Interviewer: The target is the protein ArsC, with this sequence: MKKKILFICTHNSARSQLAEGLVNTLCSNKFQAFSAGSTPTNVNPYAIEALKEIGIDIKGHYSKSINEFEGQYFDYVVTVCDNARDSCPFFPGAKKYIHASFKDPSSVVGNSEEILNAFRKTRDEIKQWILEFICNSTI

The starting minibinder has 88 residues: GNEEYLRRLLEEFKRKAEKRKEKFLGLVKNKDHVEFLFQWAVKFAEYGVPADIAENALRDLAESMGNEELEDVVEELVKLYREYWRRR

Which site does it cover?

Designer: Target strands carrying Thr79 and Lys96 through His99, plus a loop carrying Cys88, Phe90 and Pro92. The binder meets them with its second and third helices. Every structure and binding outcome here is computed, and none is measured.

Interviewer: Edits are always to the binder, and each design is made from and compared with the reference, the best so far. The first has threonine in place of Asp32, histidine in place of Phe44, alanine in place of Asp60 and histidine in place of Met65. Phe44 touches target Phe90 and Tyr97, Asp60 touches target Lys96 and Tyr97, and Met65 touches target His99; Asp32 has no steady partner. What is the expected affinity change?

Designer: A large decrease, with no reliable bound arrangement. Losing nonpolar packing may contribute, but no single edit can be blamed.

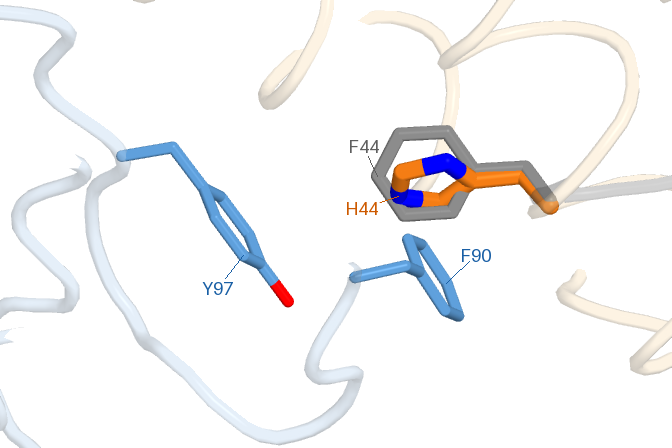
Histidine in place of Phe44, overlaid on the earlier pose near target Phe90 and Tyr97, with the old side chain gray, the new orange and target residues blue. The close-ups each come from a single predicted structure, whose polar contacts are dashed; some don't hold up in repeat predictions, and the text doesn't count them.

Interviewer: Is binding better with proline in place of Asp32, leucine in place of Phe36, glycine in place of Leu61 and glutamate in place of Met65? Phe36, Leu61 and Met65 together cover target Cys88 and Tyr97 through His99.

Designer: No, it's predicted to be far worse, and the placement is uncertain. Proline and glycine can destabilize helices, and glycine also removes a packing side chain.

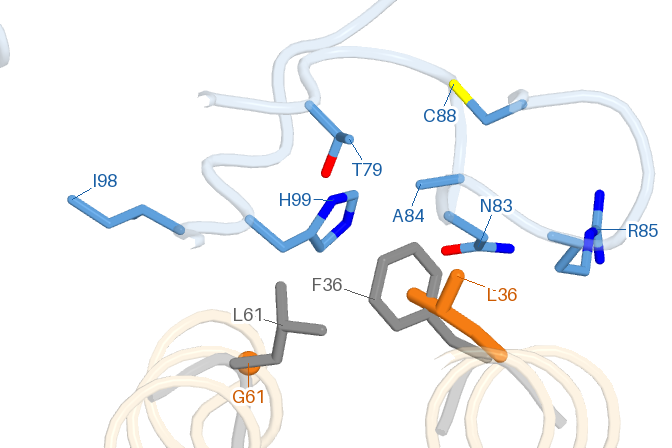
Leucine in place of Phe36 and glycine in place of Leu61, with target Cys88, Ile98 and His99.

Interviewer: Do tyrosine in place of Phe36 and histidine in place of Phe44 improve recognition? Both phenylalanines sit on helix 2, against target His99 and Phe90 respectively.

Designer: No, predicted recognition worsens sharply, and no convincing complex emerges. Both rings become more polar, which may suit this surface poorly.

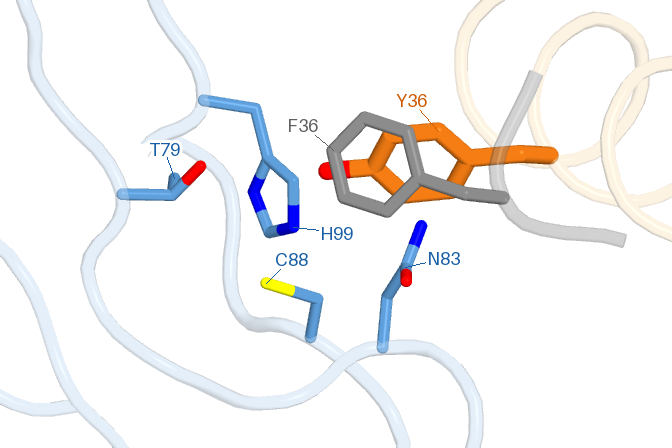
Tyrosine in place of Phe36, with target Thr79, Cys88 and His99.

Interviewer: Binder Tyr47 rests on target Phe90 and Pro92, and binder Ala57 on target Tyr97. Are phenylalanine in place of Tyr47 and phenylalanine in place of Ala57 likely to reinforce the interaction?

Designer: No, they're predicted to undermine it. The pose is unresolved; perhaps a ring cannot fit where alanine does.

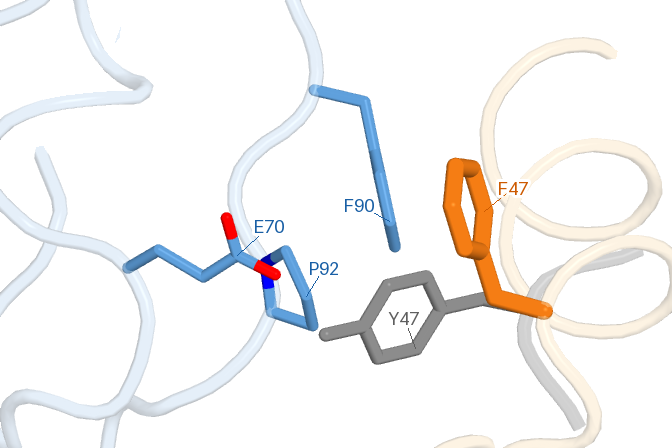
Phenylalanine in place of Tyr47, overlaid on the earlier pose near target Phe90 and Pro92.

Interviewer: Take methionine in place of Lys43, which lies against target Phe90, and histidine in place of Met65, against target His99. True or false: these favor binding.

Designer: False; they strongly disfavor predicted binding. Without a dependable pose, the contacts can't say why.

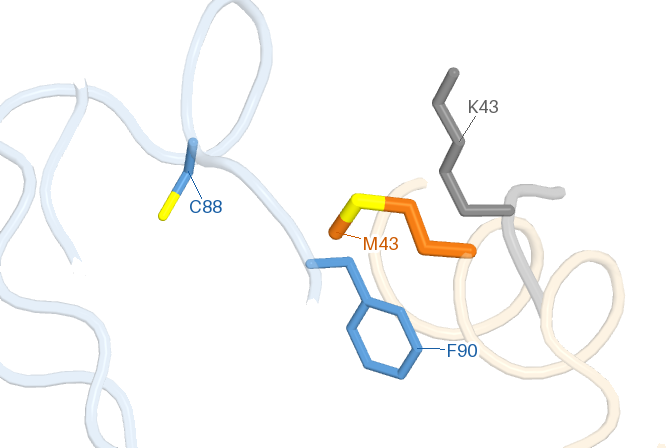
Methionine in place of Lys43, with target Cys88 and Phe90.

Interviewer: Now phenylalanine in place of Asp32, alanine in place of Phe36, valine in place of Trp40 and tyrosine in place of Ala57. Trp40 spans target Thr79, Phe90 and Tyr97. Does this bind more or less avidly?

Designer: Far less avidly in the prediction, with no settled placement. Removing two large aromatic side chains probably hollows out the interface.

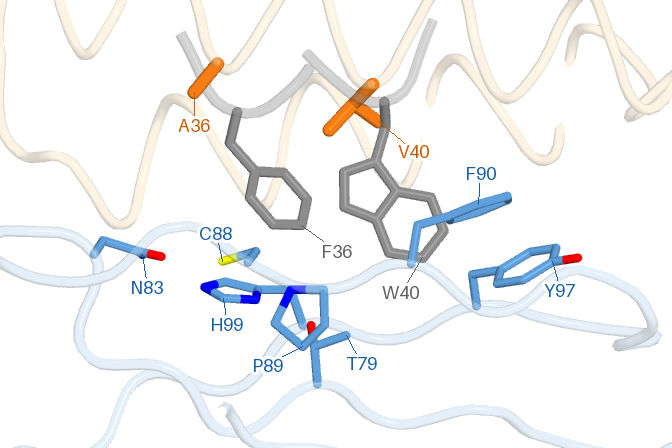
Valine in place of Trp40 and alanine in place of Phe36, with target Thr79, Phe90 and Tyr97.

Interviewer: What affinity change is expected from glutamine in place of His33 and histidine in place of Ile53? Neither old residue steadily touches the target.

Designer: A large increase, making this the reference. His53, on helix 3, hydrogen-bonds to the target's Pro92 backbone and to Tyr97, which it also packs against. Gln33 only grazes target Asn83. Binder Phe44 now reaches target Pro92, and binder Asp60 hydrogen-bonds to the target's Tyr97 backbone. Histidine's ring nitrogens offer bonds that isoleucine cannot, a plausible explanation, though the edits arrive together.

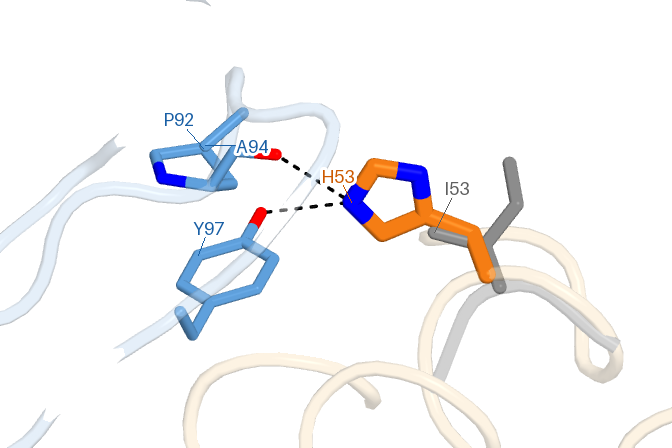
Histidine in place of Ile53, with target Pro92, Ala94 and Tyr97.

Interviewer: Next come glycine in place of Asp32, asparagine in place of Gln39, histidine in place of Tyr47 and proline in place of Glu68. Asp32 now meets target Asn83 and Ala84, Gln39 skims target Asp86, and Tyr47 covers target Phe90 and Pro92; Glu68 has no steady partner. Is binding better?

Designer: Predicted to be better, yes, so all four join the reference. Gly32 and Asn39 brush target Asn83 and Cys88 respectively, His47 keeps target Phe90, and Pro68 stays out of contact. These contacts don't explain the gain.

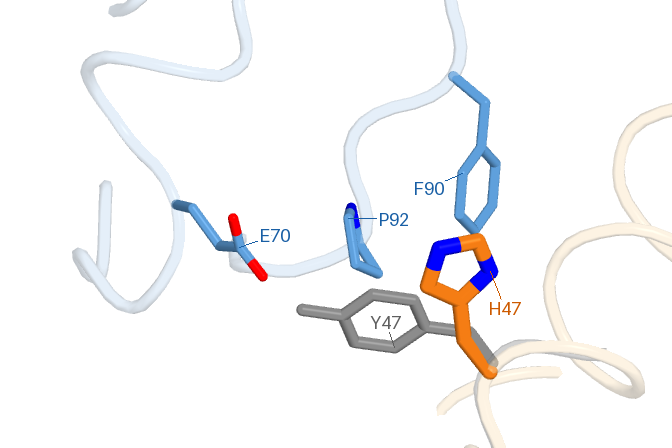
Histidine in place of Tyr47, with target Phe90 and Pro92.

Interviewer: Do leucine in place of Val49 and lysine in place of Glu71 improve recognition? Val49, in a loop, grazes target Pro92; Glu71, on helix 4, is off the interface.

Designer: No, predicted recognition worsens greatly. Leu49 still grazes, but binder Phe44 and His53 lose their hold on target Pro92, and His53 stops packing against target Tyr97. The longer side chain may displace its neighbors.

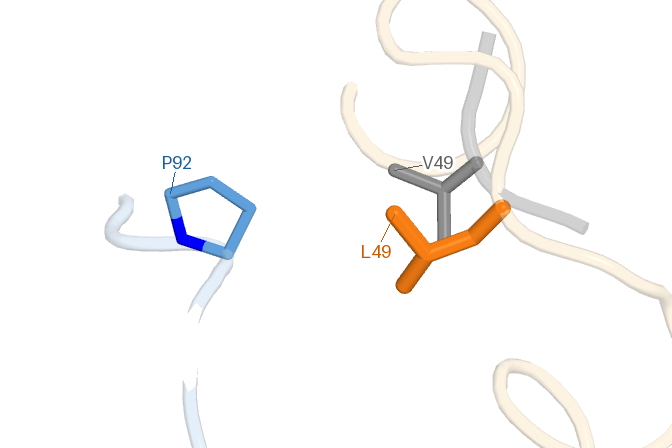
Leucine in place of Val49, with target Pro92.

Interviewer: Consider arginine in place of Gln33, arginine in place of Lys43, aspartate in place of Val49 and isoleucine in place of His53. Gln33 and Val49 skim target Asn83 and Pro92 respectively, Lys43 lies on target Phe90, and His53 bonds to target Pro92 and Tyr97. Is the interaction likely to be reinforced?

Designer: No, it's expected to be undermined. Arg43 keeps target Phe90, Asp49 brushes target Phe90 and Pro92, and binder His47 picks up that proline. But Arg33 and Ile53 have no lasting contact. Losing the histidine's hydrogen bonds is a likely contributor.

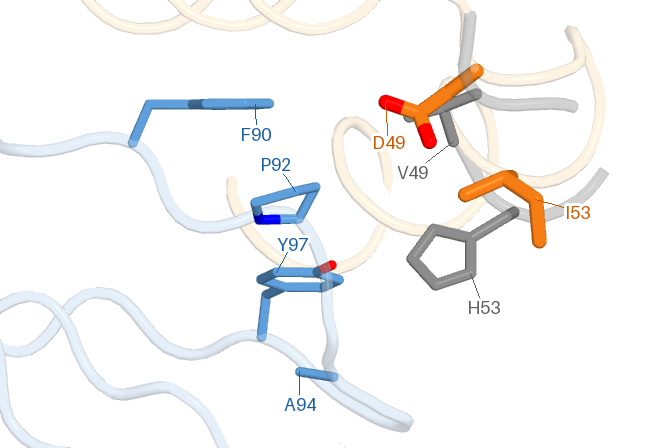
Isoleucine in place of His53 and aspartate in place of Val49, with target Phe90, Pro92 and Tyr97.

Interviewer: This design has leucine in place of Val49, beside target Pro92, and aspartate in place of Glu76, a helix 4 residue off the interface. True or false: these favor binding.

Designer: False; they're predicted to disfavor it heavily. Neither new residue has a steady contact. Binder Phe44 and His53 again let go of target Pro92, and His53 no longer rests on target Tyr97, which casts suspicion on the recurring leucine.

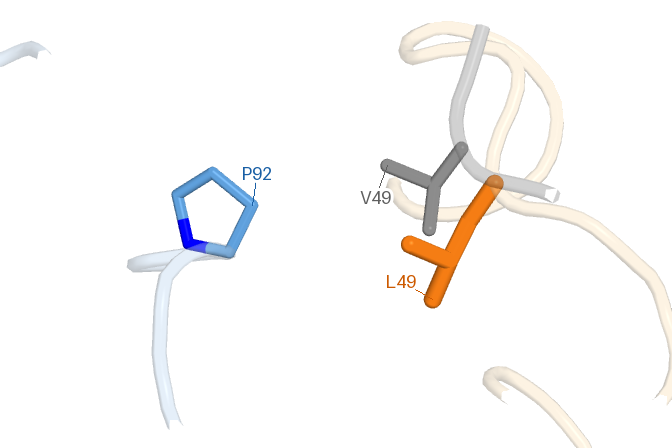
Leucine in place of Val49, with target Pro92.

Interviewer: With glutamate in place of Leu25, on helix 1, and aspartate in place of Asn30, in a loop, does it bind more or less avidly? Neither old residue keeps contact with the target.

Designer: Apparently neither; modelled binding looks about the same, so the reference stands. Asp30 just reaches target Asn83, Glu25 stays clear, and binder Leu61 gains packing against target Ile98. Both edits are probably too peripheral to matter much.

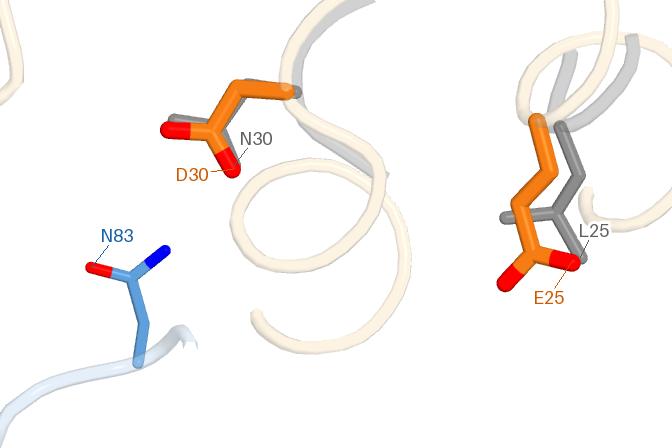
Aspartate in place of Asn30 and glutamate in place of Leu25, with target Asn83.

Interviewer: Next are aspartate in place of Gly32, glutamine in place of Asn39, tyrosine in place of His47 and aspartate in place of His53. The first three restore starting residues beside target Asn83, Cys88 and Phe90, while His53 holds target Pro92 and Tyr97. What is the expected affinity change?

Designer: A large decrease. Asp32 and Gln39 touch only lightly, Tyr47 rests on target Pro92, and binder Asp60 gains packing with target Lys96. Asp53 finds no steady partner, and binder Phe44 loses target Pro92. Aspartate has no ring and normally cannot donate a hydrogen bond, which may explain part of the drop; undoing the earlier edits may also cost something.

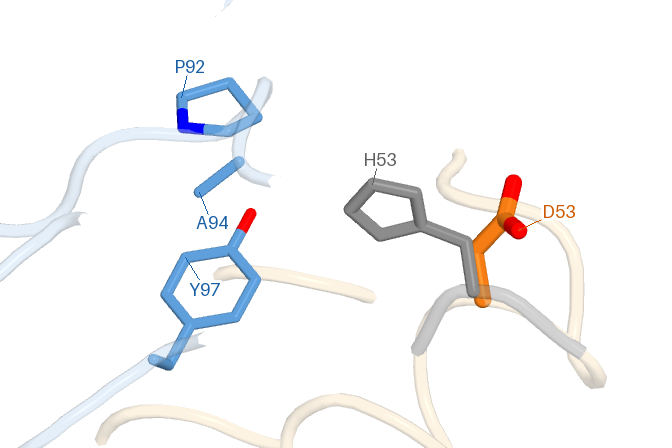
Aspartate in place of His53, with target Pro92, Ala94 and Tyr97.

Interviewer: Is binding better with glutamate in place of Leu6, off the interface on helix 1, and leucine in place of Val49, at the edge of target Pro92?

Designer: No, it's computed to be worse. Glu6 makes no steady contact and Leu49 still skims the proline, but binder His53 stops packing against target Tyr97. That loss accompanies all three designs with Leu49, whatever the other edit, so leucine probably disturbs how the histidine sits.

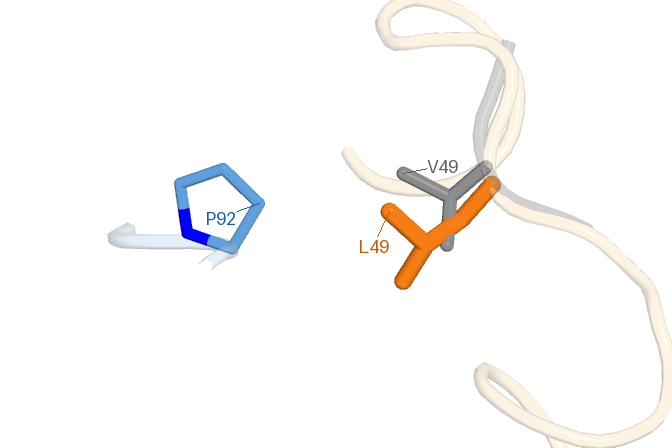
Leucine in place of Val49, with target Pro92.

Interviewer: Take threonine in place of Gly32, leucine in place of Gln33, valine in place of Phe36 and methionine in place of Asp60. Gly32 and Gln33 brush target Asn83, and Phe36 covers target Thr79, Cys88 and His99. Asp60 forms a salt bridge with target Lys96 and bonds to the target's Tyr97 backbone. Does recognition improve?

Designer: No, it worsens severely in the prediction, leaving no trustworthy pose. Methionine cannot form the salt bridge, and valine fills much less space than phenylalanine; either could be responsible.

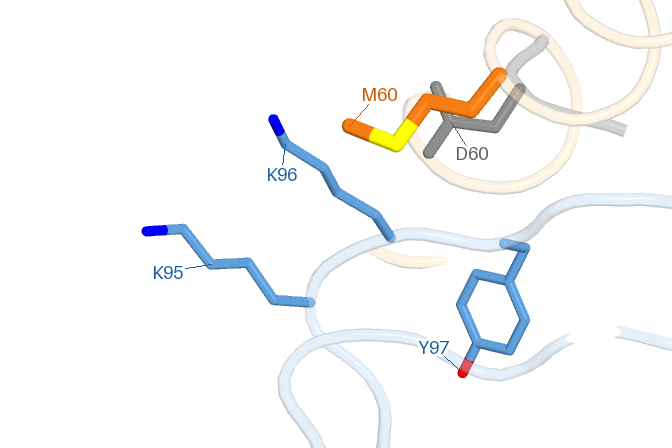
Methionine in place of Asp60, with target Lys95, Lys96 and Tyr97.

Interviewer: On helix 3, binder Ala57 sits against target Tyr97, while binder Ser64 touches target Ile98 and hydrogen-bonds to the target's His99 backbone. Are phenylalanine in place of Ala57 and leucine in place of Ser64 likely to reinforce the interaction?

Designer: No, they're predicted to undermine it badly, and the placement becomes unclear. This helix may run too close to the target strand for bulky side chains at these positions, and leucine also lacks serine's hydroxyl.

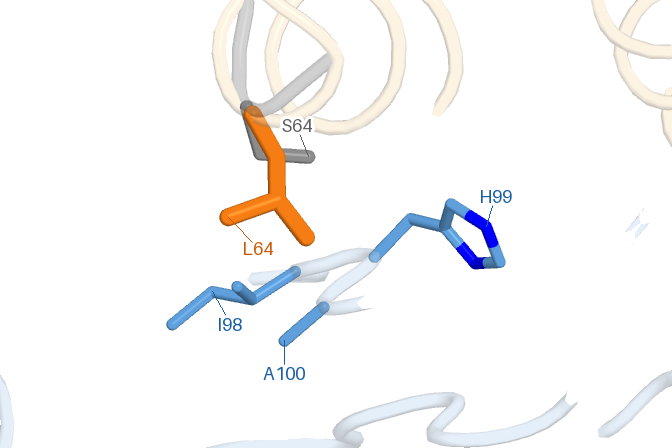
Leucine in place of Ser64, overlaid on the earlier pose near target Ile98, His99 and Ala100.

Interviewer: Now serine in place of Gly32, tyrosine in place of Trp40, isoleucine in place of Lys43 and phenylalanine in place of His53. Trp40 covers target Thr79, Pro89, Phe90 and Tyr97, sharing Phe90 with Lys43 and Tyr97 with His53; Gly32 grazes target Asn83. True or false: these favor binding.

Designer: False; modelled binding is far weaker, with no dependable complex. Tyrosine may not span what tryptophan does, and phenylalanine keeps a ring at position 53 but cannot make histidine's hydrogen bonds.

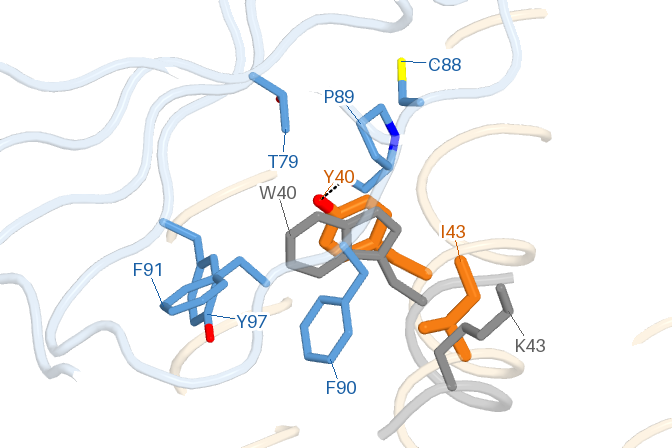
Tyrosine in place of Trp40 and isoleucine in place of Lys43, with target Thr79, Pro89, Phe90 and Tyr97.

Interviewer: Consider arginine in place of Asn39, phenylalanine in place of Trp40, tyrosine in place of His47 and asparagine in place of Asp60. Asn39 skims target Cys88, Trp40 and His47 both meet target Phe90, and Asp60 pairs with target Lys96. Does this bind more or less avidly?

Designer: Far less avidly, the prediction suggests, and the pose is in doubt. A smaller ring at position 40 and the missing charge at 60 are plausible causes, though neither is isolated.

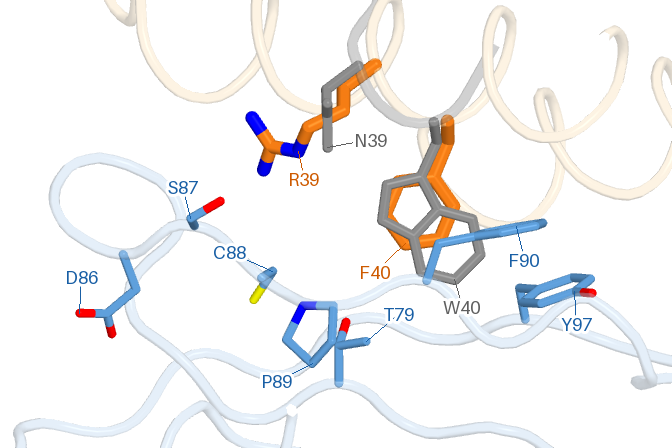
Phenylalanine in place of Trp40 and arginine in place of Asn39, with target Thr79, Cys88, Phe90 and Tyr97.

Interviewer: What affinity change is expected from glycine in place of Lys43, tyrosine in place of Phe44, glutamine in place of Asp60 and phenylalanine in place of Leu61? Lys43 and Phe44 lie on target Phe90, and Phe44, Asp60 and Leu61 all touch target Tyr97.

Designer: A large decrease, without a reliable bound structure. Glycine removes packing, glutamine gives up the charge facing target Lys96, and the larger side chains may crowd target Tyr97.

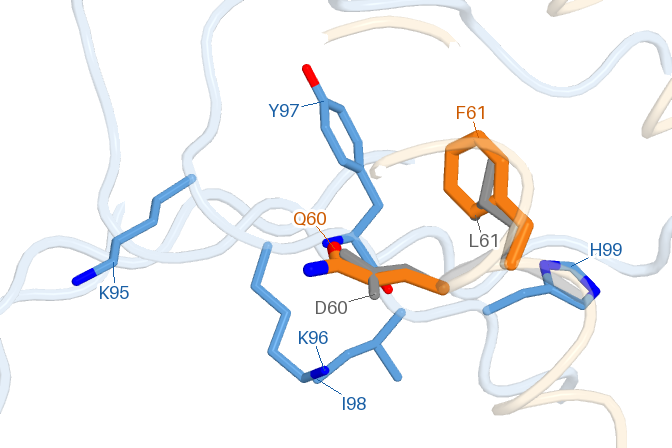
Phenylalanine in place of Leu61 and glutamine in place of Asp60, overlaid on the earlier pose near target Lys96, Tyr97 and Ile98.

Interviewer: Which design is best overall?

Designer: The one carrying Gly32, Gln33, Asn39, His47, His53 and Pro68. It is predicted to bind far better than the start, with a confidently modelled interface. Its sequence is: GNEEYLRRLLEEFKRKAEKRKEKFLGLVKNKGQVEFLFNWAVKFAEHGVPADHAENALRDLAESMGNPELEDVVEELVKLYREYWRRR

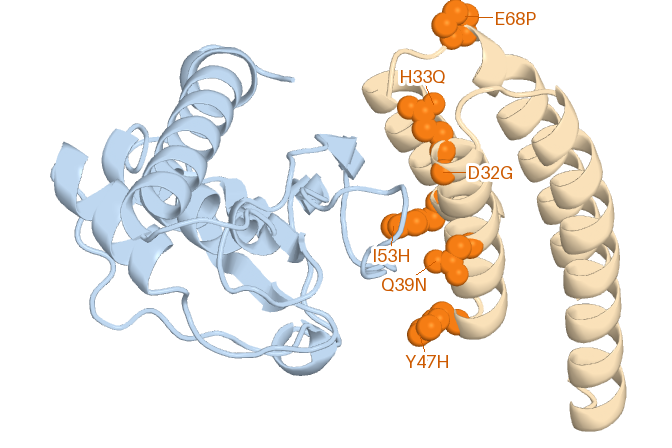
The whole final complex, with the target pale blue, the binder pale orange and side chains that differ from the start as orange spheres.

Interviewer: So what does this target want from a binder?

Designer: The predictions favor an aromatic face on helix 2, with Phe36, Trp40 and Phe44 covering the target patch around Thr79, Cys88, Phe90 and Tyr97, and binder Lys43 and His47 also lying on Phe90. On helix 3, they favor histidine at 53 to hydrogen-bond with target Pro92 and Tyr97, a small alanine at 57, aspartate at 60 to pair with target Lys96, and serine at 64 to bond with the target's His99 backbone. Binder Leu61 and Met65 add nonpolar packing along that strand.

They disfavor leucine at 49, and designs that shrink the three central aromatics or make them more polar, add bulk at 57 or 64, or give up His53 or Asp60. Since every design combines edits, each of these preferences is an inference.